# Refining a minibinder against a Sesamum RNase H domain protein

The target is an RNase H type-1 domain-containing protein from Sesamum.

Target sequence, possibly a single domain: MFFSLPLPLAYSRADPRDPFILHVDGSSIIEGSGAGIVITSPQGKDLEFAIKFDFKASDNEVEYEALVIGMKIAHESGARHLIAYLDSQMIVKQVEGTYEAKEENMIQYLQQIAELKTSFDSFHLI

Starting binder sequence: MRDLLKFFKKLWDTPYERVRVYIDIYKGNLDIVVEAGDNEYEIDARTKEILKEQIDAVDKALAEQ

Here is the predicted structure of the unmutated complex.
């Protein structure tokens, strides 16, 4: 499948230096708590995920959960370089280390993200 | 979790420029619908049962977080 194309081999597989793009937000396609995740390959193909939860969660919890899920999918997809976009600047600053998270569940999310970051050659959250 | 992530990875190999995945999570259940092109593909009950053990890890992570 990956090698059966007549195209140049590098074209059939993303250059490891070209980033995947991850967008997450706490929007819902279905009523209730939900998350939107868009992962874009270096070739411009989009996988969109709309997740509906059966529990109430804060916007921050949903966004953290979406970020973790998106990073896991991107890693499994072969991403070496990942650029992630979030609307919540508080979460961005917590991940960067400029704002301290004090809630236990947010600290646990940050630990997961720190571990996930080590699986990429580069990771930028904006 | 690994089999679910590998399922999502295979979606990159489809001929569509955009693939949408709708995931509805509730206690003990995971419903997945994939939309590609003008078609909808529901994961059948047998496939869902095979993936159940891997999906439980996702459900637990979401419930705890």

All structures and binding effects described here are computational predictions, not measurements.

## The helices and the paired strand

Step 1 applies Arg2Gln + Trp12Phe + Val21Ile to the starting binder, and predicted binding is weaker. Trp12, in the binder's first helix, rests against target Phe20, Ile39, Ser41, Lys45, Leu47 and Ser77. Phenylalanine is smaller and lacks the indole NH, and it loses both the packing on Lys45 and a hydrogen bond to Ser77. On the binder strand that pairs with the target, Ile21 gains contact with target Leu47, while binder position 2 has no steady partner before or after. Losing tryptophan is a plausible cause, but the three effects cannot be separated.

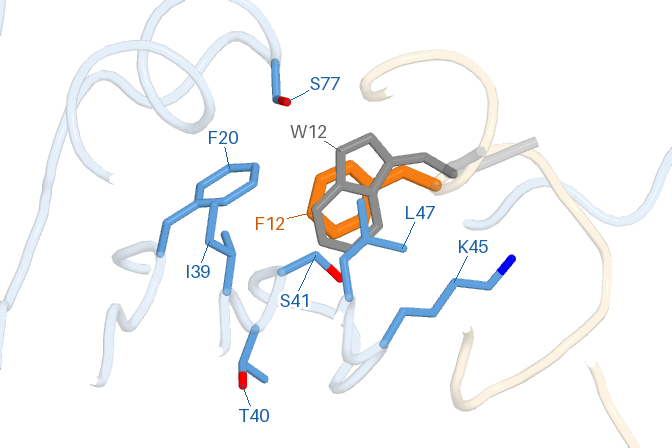
Trp12Phe, with the old side chain gray, the new one orange, and target residues including Phe20, Leu47 and Ser77 blue. In every panel, a dashed line is a polar contact in that particular model; only those that persist from model to model count as bonds in the text.

Step 2, Leu62Val, leaves predicted binding about the same. Leu62, in the binder's second helix, lies against target Glu65, which the shorter valine hardly reaches. This contact appears to contribute little.

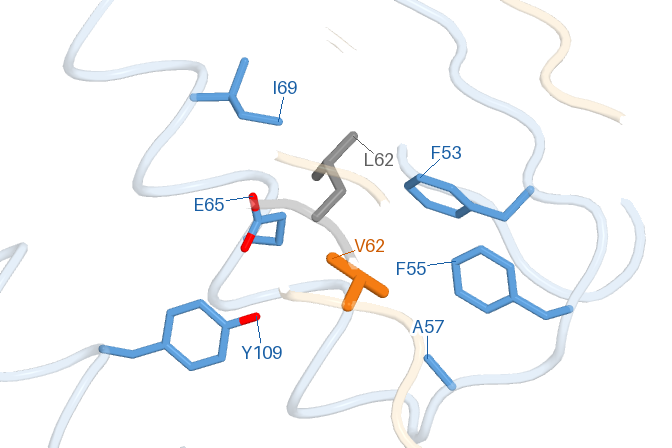
Leu62Val with target residues including Phe55, Glu65 and Tyr109.

In step 3, Tyr22Phe comes out level in the prediction. Either ring on the binder strand covers target Ala50, so the tyrosine hydroxyl seems dispensable. The starting design remains the current lead.

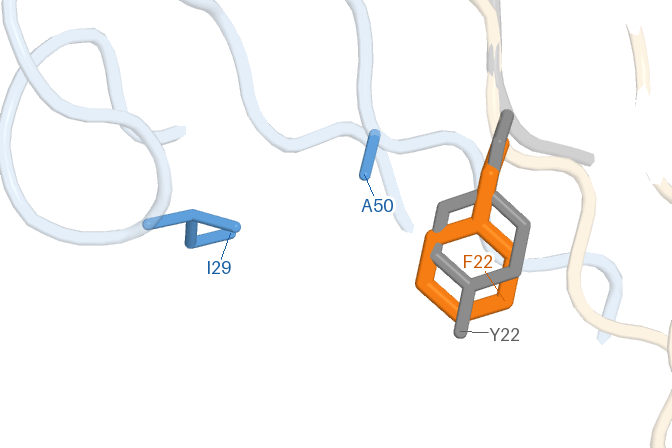
Tyr22Phe with target Ile29 and Ala50.

Step 4 combines Trp12Phe + Tyr22Phe + Ile25Val and comes out far behind in the prediction. Binder residue 12 loses its packing on target Phe20 and Lys45 and its hydrogen bond to Ser77. Phe22 still covers target Ala50, and Val25 keeps the backbone bonds to target Lys52 and Asp54. Since Tyr22Phe alone is neutral, the other two substitutions are the likelier causes.

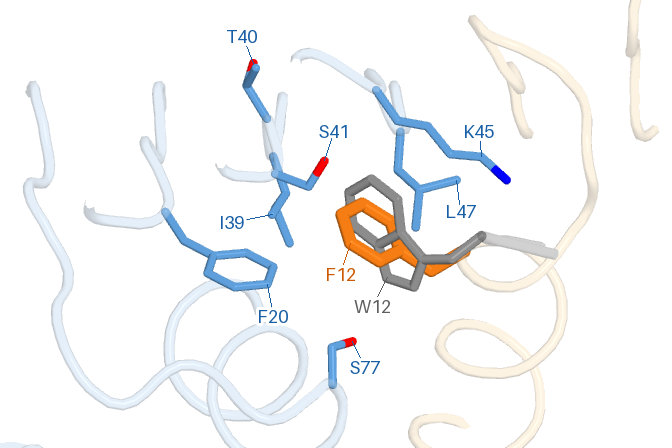
Trp12Phe in step 4, with target residues including Phe20, Lys45 and Ser77.

Arg20Lys, in step 5, has essentially no predicted effect. Lysine keeps the positive charge and still lies against target Glu48, but no longer forms the salt bridge. That ion pair seems not to be essential, perhaps because binder Arg18 also pairs with this glutamate.

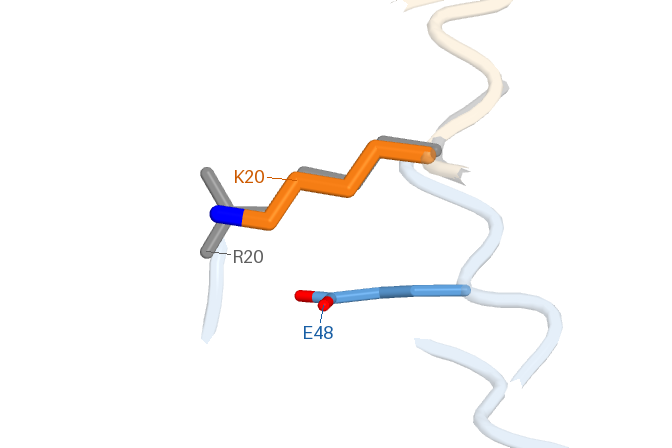
Arg20Lys with target Glu48.

For step 6, Trp12Phe + Val21Ile + Tyr22Phe, the predicted effect is negative. Ile21 again reaches target Leu47 and Phe22 stays on target Ala50, but residue 12 gives up target Ile39 and the hydrogen bond to Ser77. Binder Leu5 also loses target Lys72 and Ile73, suggesting that the first helix sits differently. Every losing combination so far contains Trp12Phe.

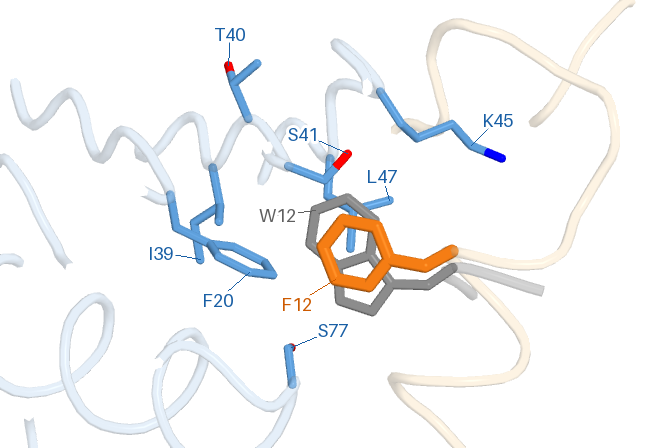
Trp12Phe in step 6, with target residues including Ile39, Leu47 and Ser77.

Step 7 tries Tyr26His, with little change in predicted binding. At this end of the binder strand, either ring only grazes target Asp54. The substitution is not kept.

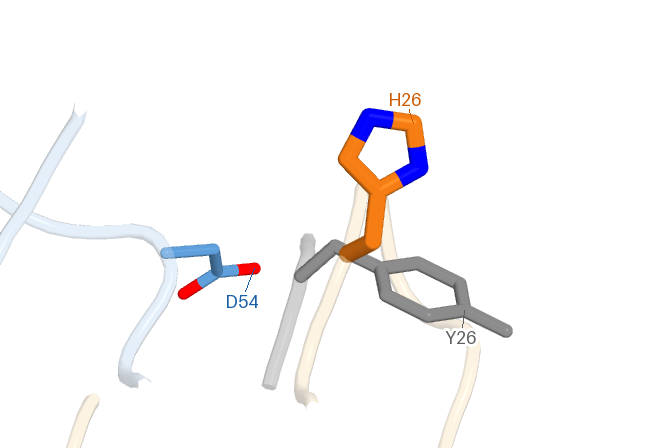
Tyr26His with target Asp54, the old binder overlaid on the new pose.

Step 8 introduces Arg2Gln + Val21Ile + Tyr22Phe, and predicted binding is much stronger. Gln2 forms a hydrogen bond to target Glu76, where arginine had no lasting contact. Ile21 keeps valine's backbone bonds to target Glu48 and Ala50 and its packing on Phe49, and with one more carbon it also reaches the target's hydrophobic Leu47. Phe22 remains on target Ala50, and the retained Trp12 adds contacts with target Thr40 and Asp46.

A better anchored helix and fuller hydrophobic packing could explain the gain, although no single substitution can take the credit. All three are carried forward in the current lead.

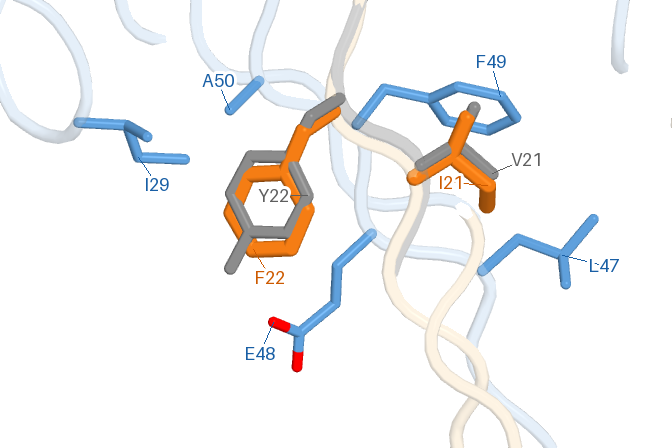
Val21Ile + Tyr22Phe with target Ile29, Leu47, Glu48, Phe49 and Ala50.

## Around target Leu47

With Lys9Leu + Val19Thr + Tyr26Ala, step 9 falls far behind the current lead in the prediction. Lys9 lies against target Glu76, a suitable neighbor for a positive side chain, whereas leucine finds no steady partner. Thr19 preserves the backbone pairing but sets a polar side chain against target Leu47, and Ala26 packs against target Asp54. Two gains from step 8 also disappear: Gln2's bond to target Glu76 and Ile21's contact with target Leu47. The cost may be shared among these changes.

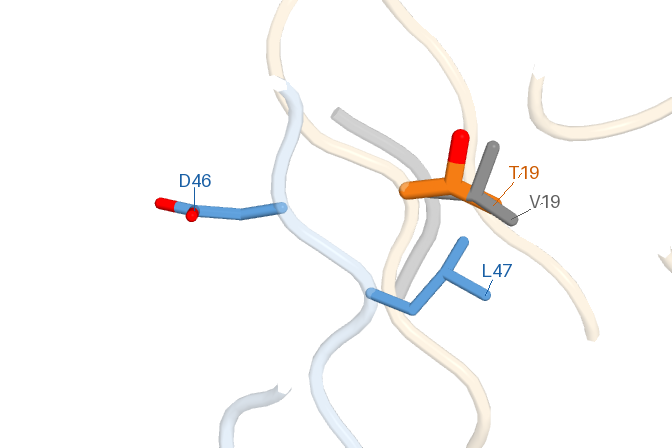
Val19Thr with target Asp46 and Leu47.

Step 10 tests Trp12Phe alone, and predicted binding is much weaker. The smaller ring loses target Ile39, Thr40 and Asp46, along with the hydrogen bond to Ser77. This isolates the substitution shared by steps 1, 4 and 6. The site appears to suit tryptophan because an indole offers both a broad nonpolar face and a hydrogen bond donor.

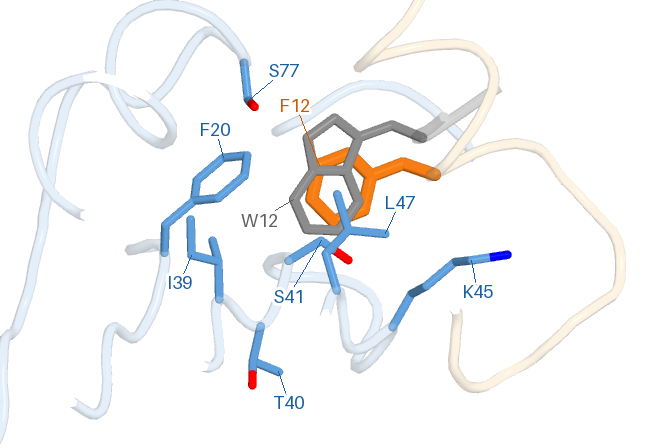
Trp12Phe in step 10, with target residues including Ile39, Thr40 and Ser77.

## Along the strand and its adjoining loop

The predicted effect of Ile25Val in step 11 is negative. The backbone bond to target Lys52 survives, but the shorter side chain no longer rests on target Asp54. Isoleucine's extra reach seems useful here, though binder Trp12 also loses touch with target Thr40 and Asp46.

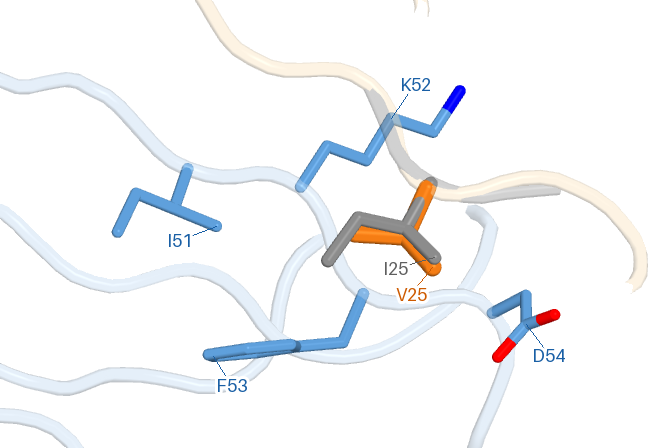
Ile25Val with target Ile51, Lys52, Phe53 and Asp54.

Step 12 repeats Tyr26His on the current lead, and it comes out far behind in the prediction. Both rings again merely brush target Asp54. Elsewhere, binder Trp12 loses target Asp46 and binder Ile25 gains target Phe53, shifts that do not explain so large a drop. Comparison with step 7 shows that a substitution neutral in one design can be costly in a close relative.

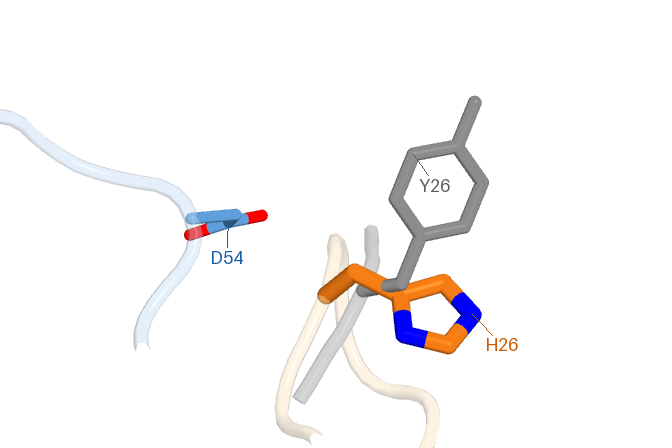
Tyr26His in step 12, with target Asp54.

In step 13, Asp24Ser makes predicted binding weaker. Asp24 lies against target Lys52, while serine scarcely touches it. Removing a negative charge beside that lysine is a reasonable explanation, although no salt bridge is modelled there.

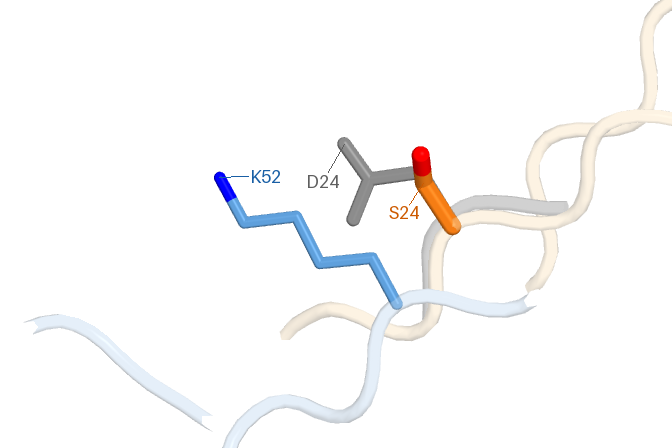
Asp24Ser with target Lys52.

Step 14 places Glu17Asn in the loop before the binder strand, and the predicted effect is negative. Both residues make the same backbone bond to target Asp46. A negative charge is removed, but the direct contacts leave the result unexplained.

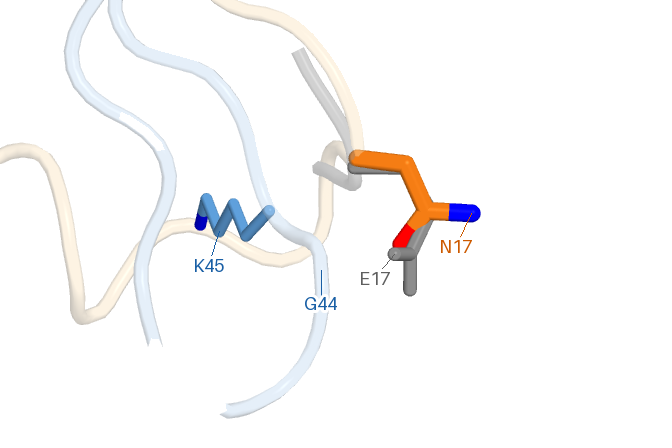
Glu17Asn with target Gly44 and Lys45.

Arg20Gln, in step 15, comes out behind in the prediction. In the current lead, Arg20 touches target Glu48 without a salt bridge, and glutamine does likewise. Since lysine is tolerated in the starting design, a positive charge near this glutamate may matter more than a particular bond. Binder Trp12 and Ile21 also lose some packing.

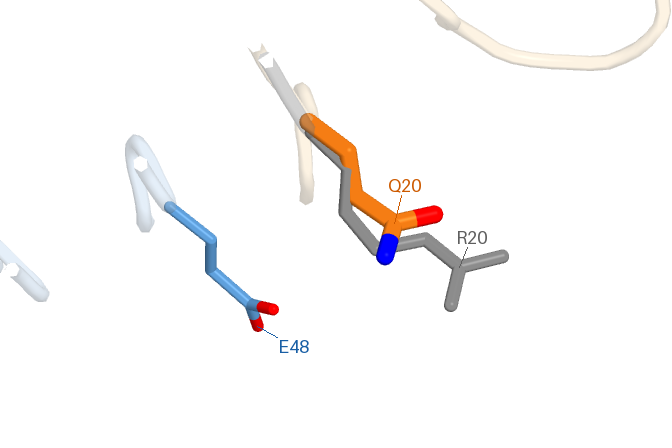
Arg20Gln with target Glu48.

## The first helix and the loop that follows it

Step 16 makes Gln2Phe + Phe8Gln + Lys9Phe, and predicted binding is much weaker. Binder residue 2 trades its hydrogen bond to target Glu76 for contact with target Ile69. Phe8 sits on the target's hydrophobic Phe49 and Ile73, and polar glutamine holds neither. Phe9 loses lysine's contact with target Glu76. The new rings apparently cannot make up for what is removed, though the individual costs are unknown.

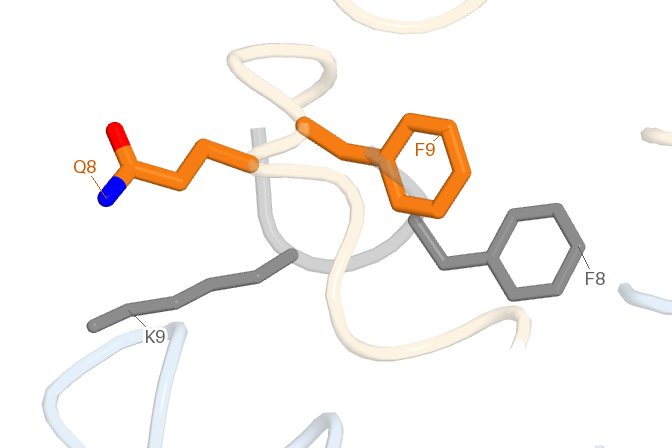
Phe8Gln + Lys9Phe, with the old binder overlaid on the new pose and no target residue near enough to draw.

Step 17 makes Pro15Lys, and predicted binding is stronger. Neither residue at this binder loop position keeps contact with the target, so contacts do not account for the gain. Replacing proline may let the loop settle more easily between helix and strand, but that is conjecture. This design becomes the current lead.

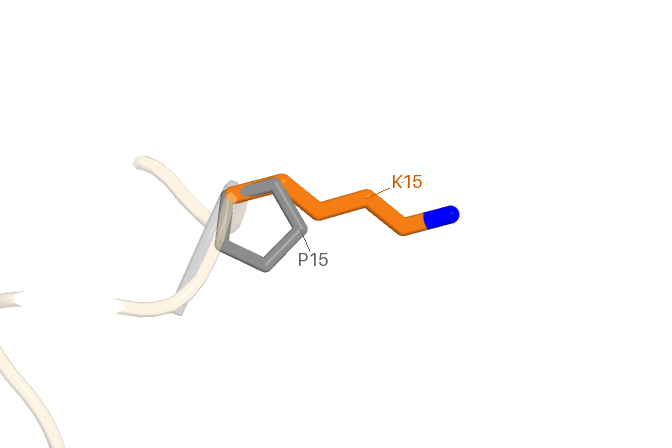
Pro15Lys, with no target residue near enough to draw.

## The interface as a whole

The best design carries Arg2Gln + Pro15Lys + Val21Ile + Tyr22Phe. It comes out far ahead of the start in the prediction, and its interface is modelled with confidence.

Final binder sequence: MQDLLKFFKKLWDTKYERVRIFIDIYKGNLDIVVEAGDNEYEIDARTKEILKEQIDAVDKALAEQ

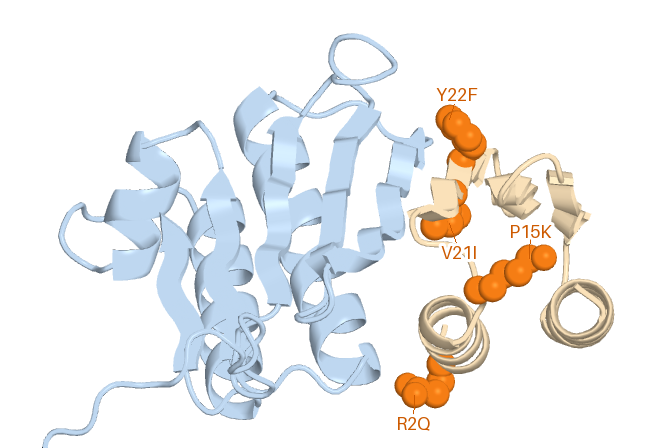
The final complex, with the target pale blue, the binder pale orange and the side chains that differ from the start as orange spheres.

The predictions favor a binder whose residues 17, 19, 21, 23 and 25 pair through their backbones with the target strand from Asp46 to Lys52. Hydrophobic side chains at binder positions 19 and 21 to 23 cover target Leu47, Phe49, Ala50 and Ile51, and isoleucine is preferred to valine at 25. Complementary charges appear to help, with a positive residue 20 beside target Glu48 and Asp24 beside target Lys52.

On the binder helix, the clearest preference is for tryptophan at 12. Support for Phe8 against target Phe49 and Ile73, for Gln2 and Lys9 beside target Glu76, and for the strand's Val19 and Ile21 comes only from combined substitutions. Binder Lys15, Glu17 and Tyr26 are favored in this design for reasons the contacts do not reveal. The predictions argue against shrinking binder residues 12 or 25, removing the charges at 17, 20 or 24, and, less certainly, putting polar side chains at 8 or 19 or hydrophobic ones at 9.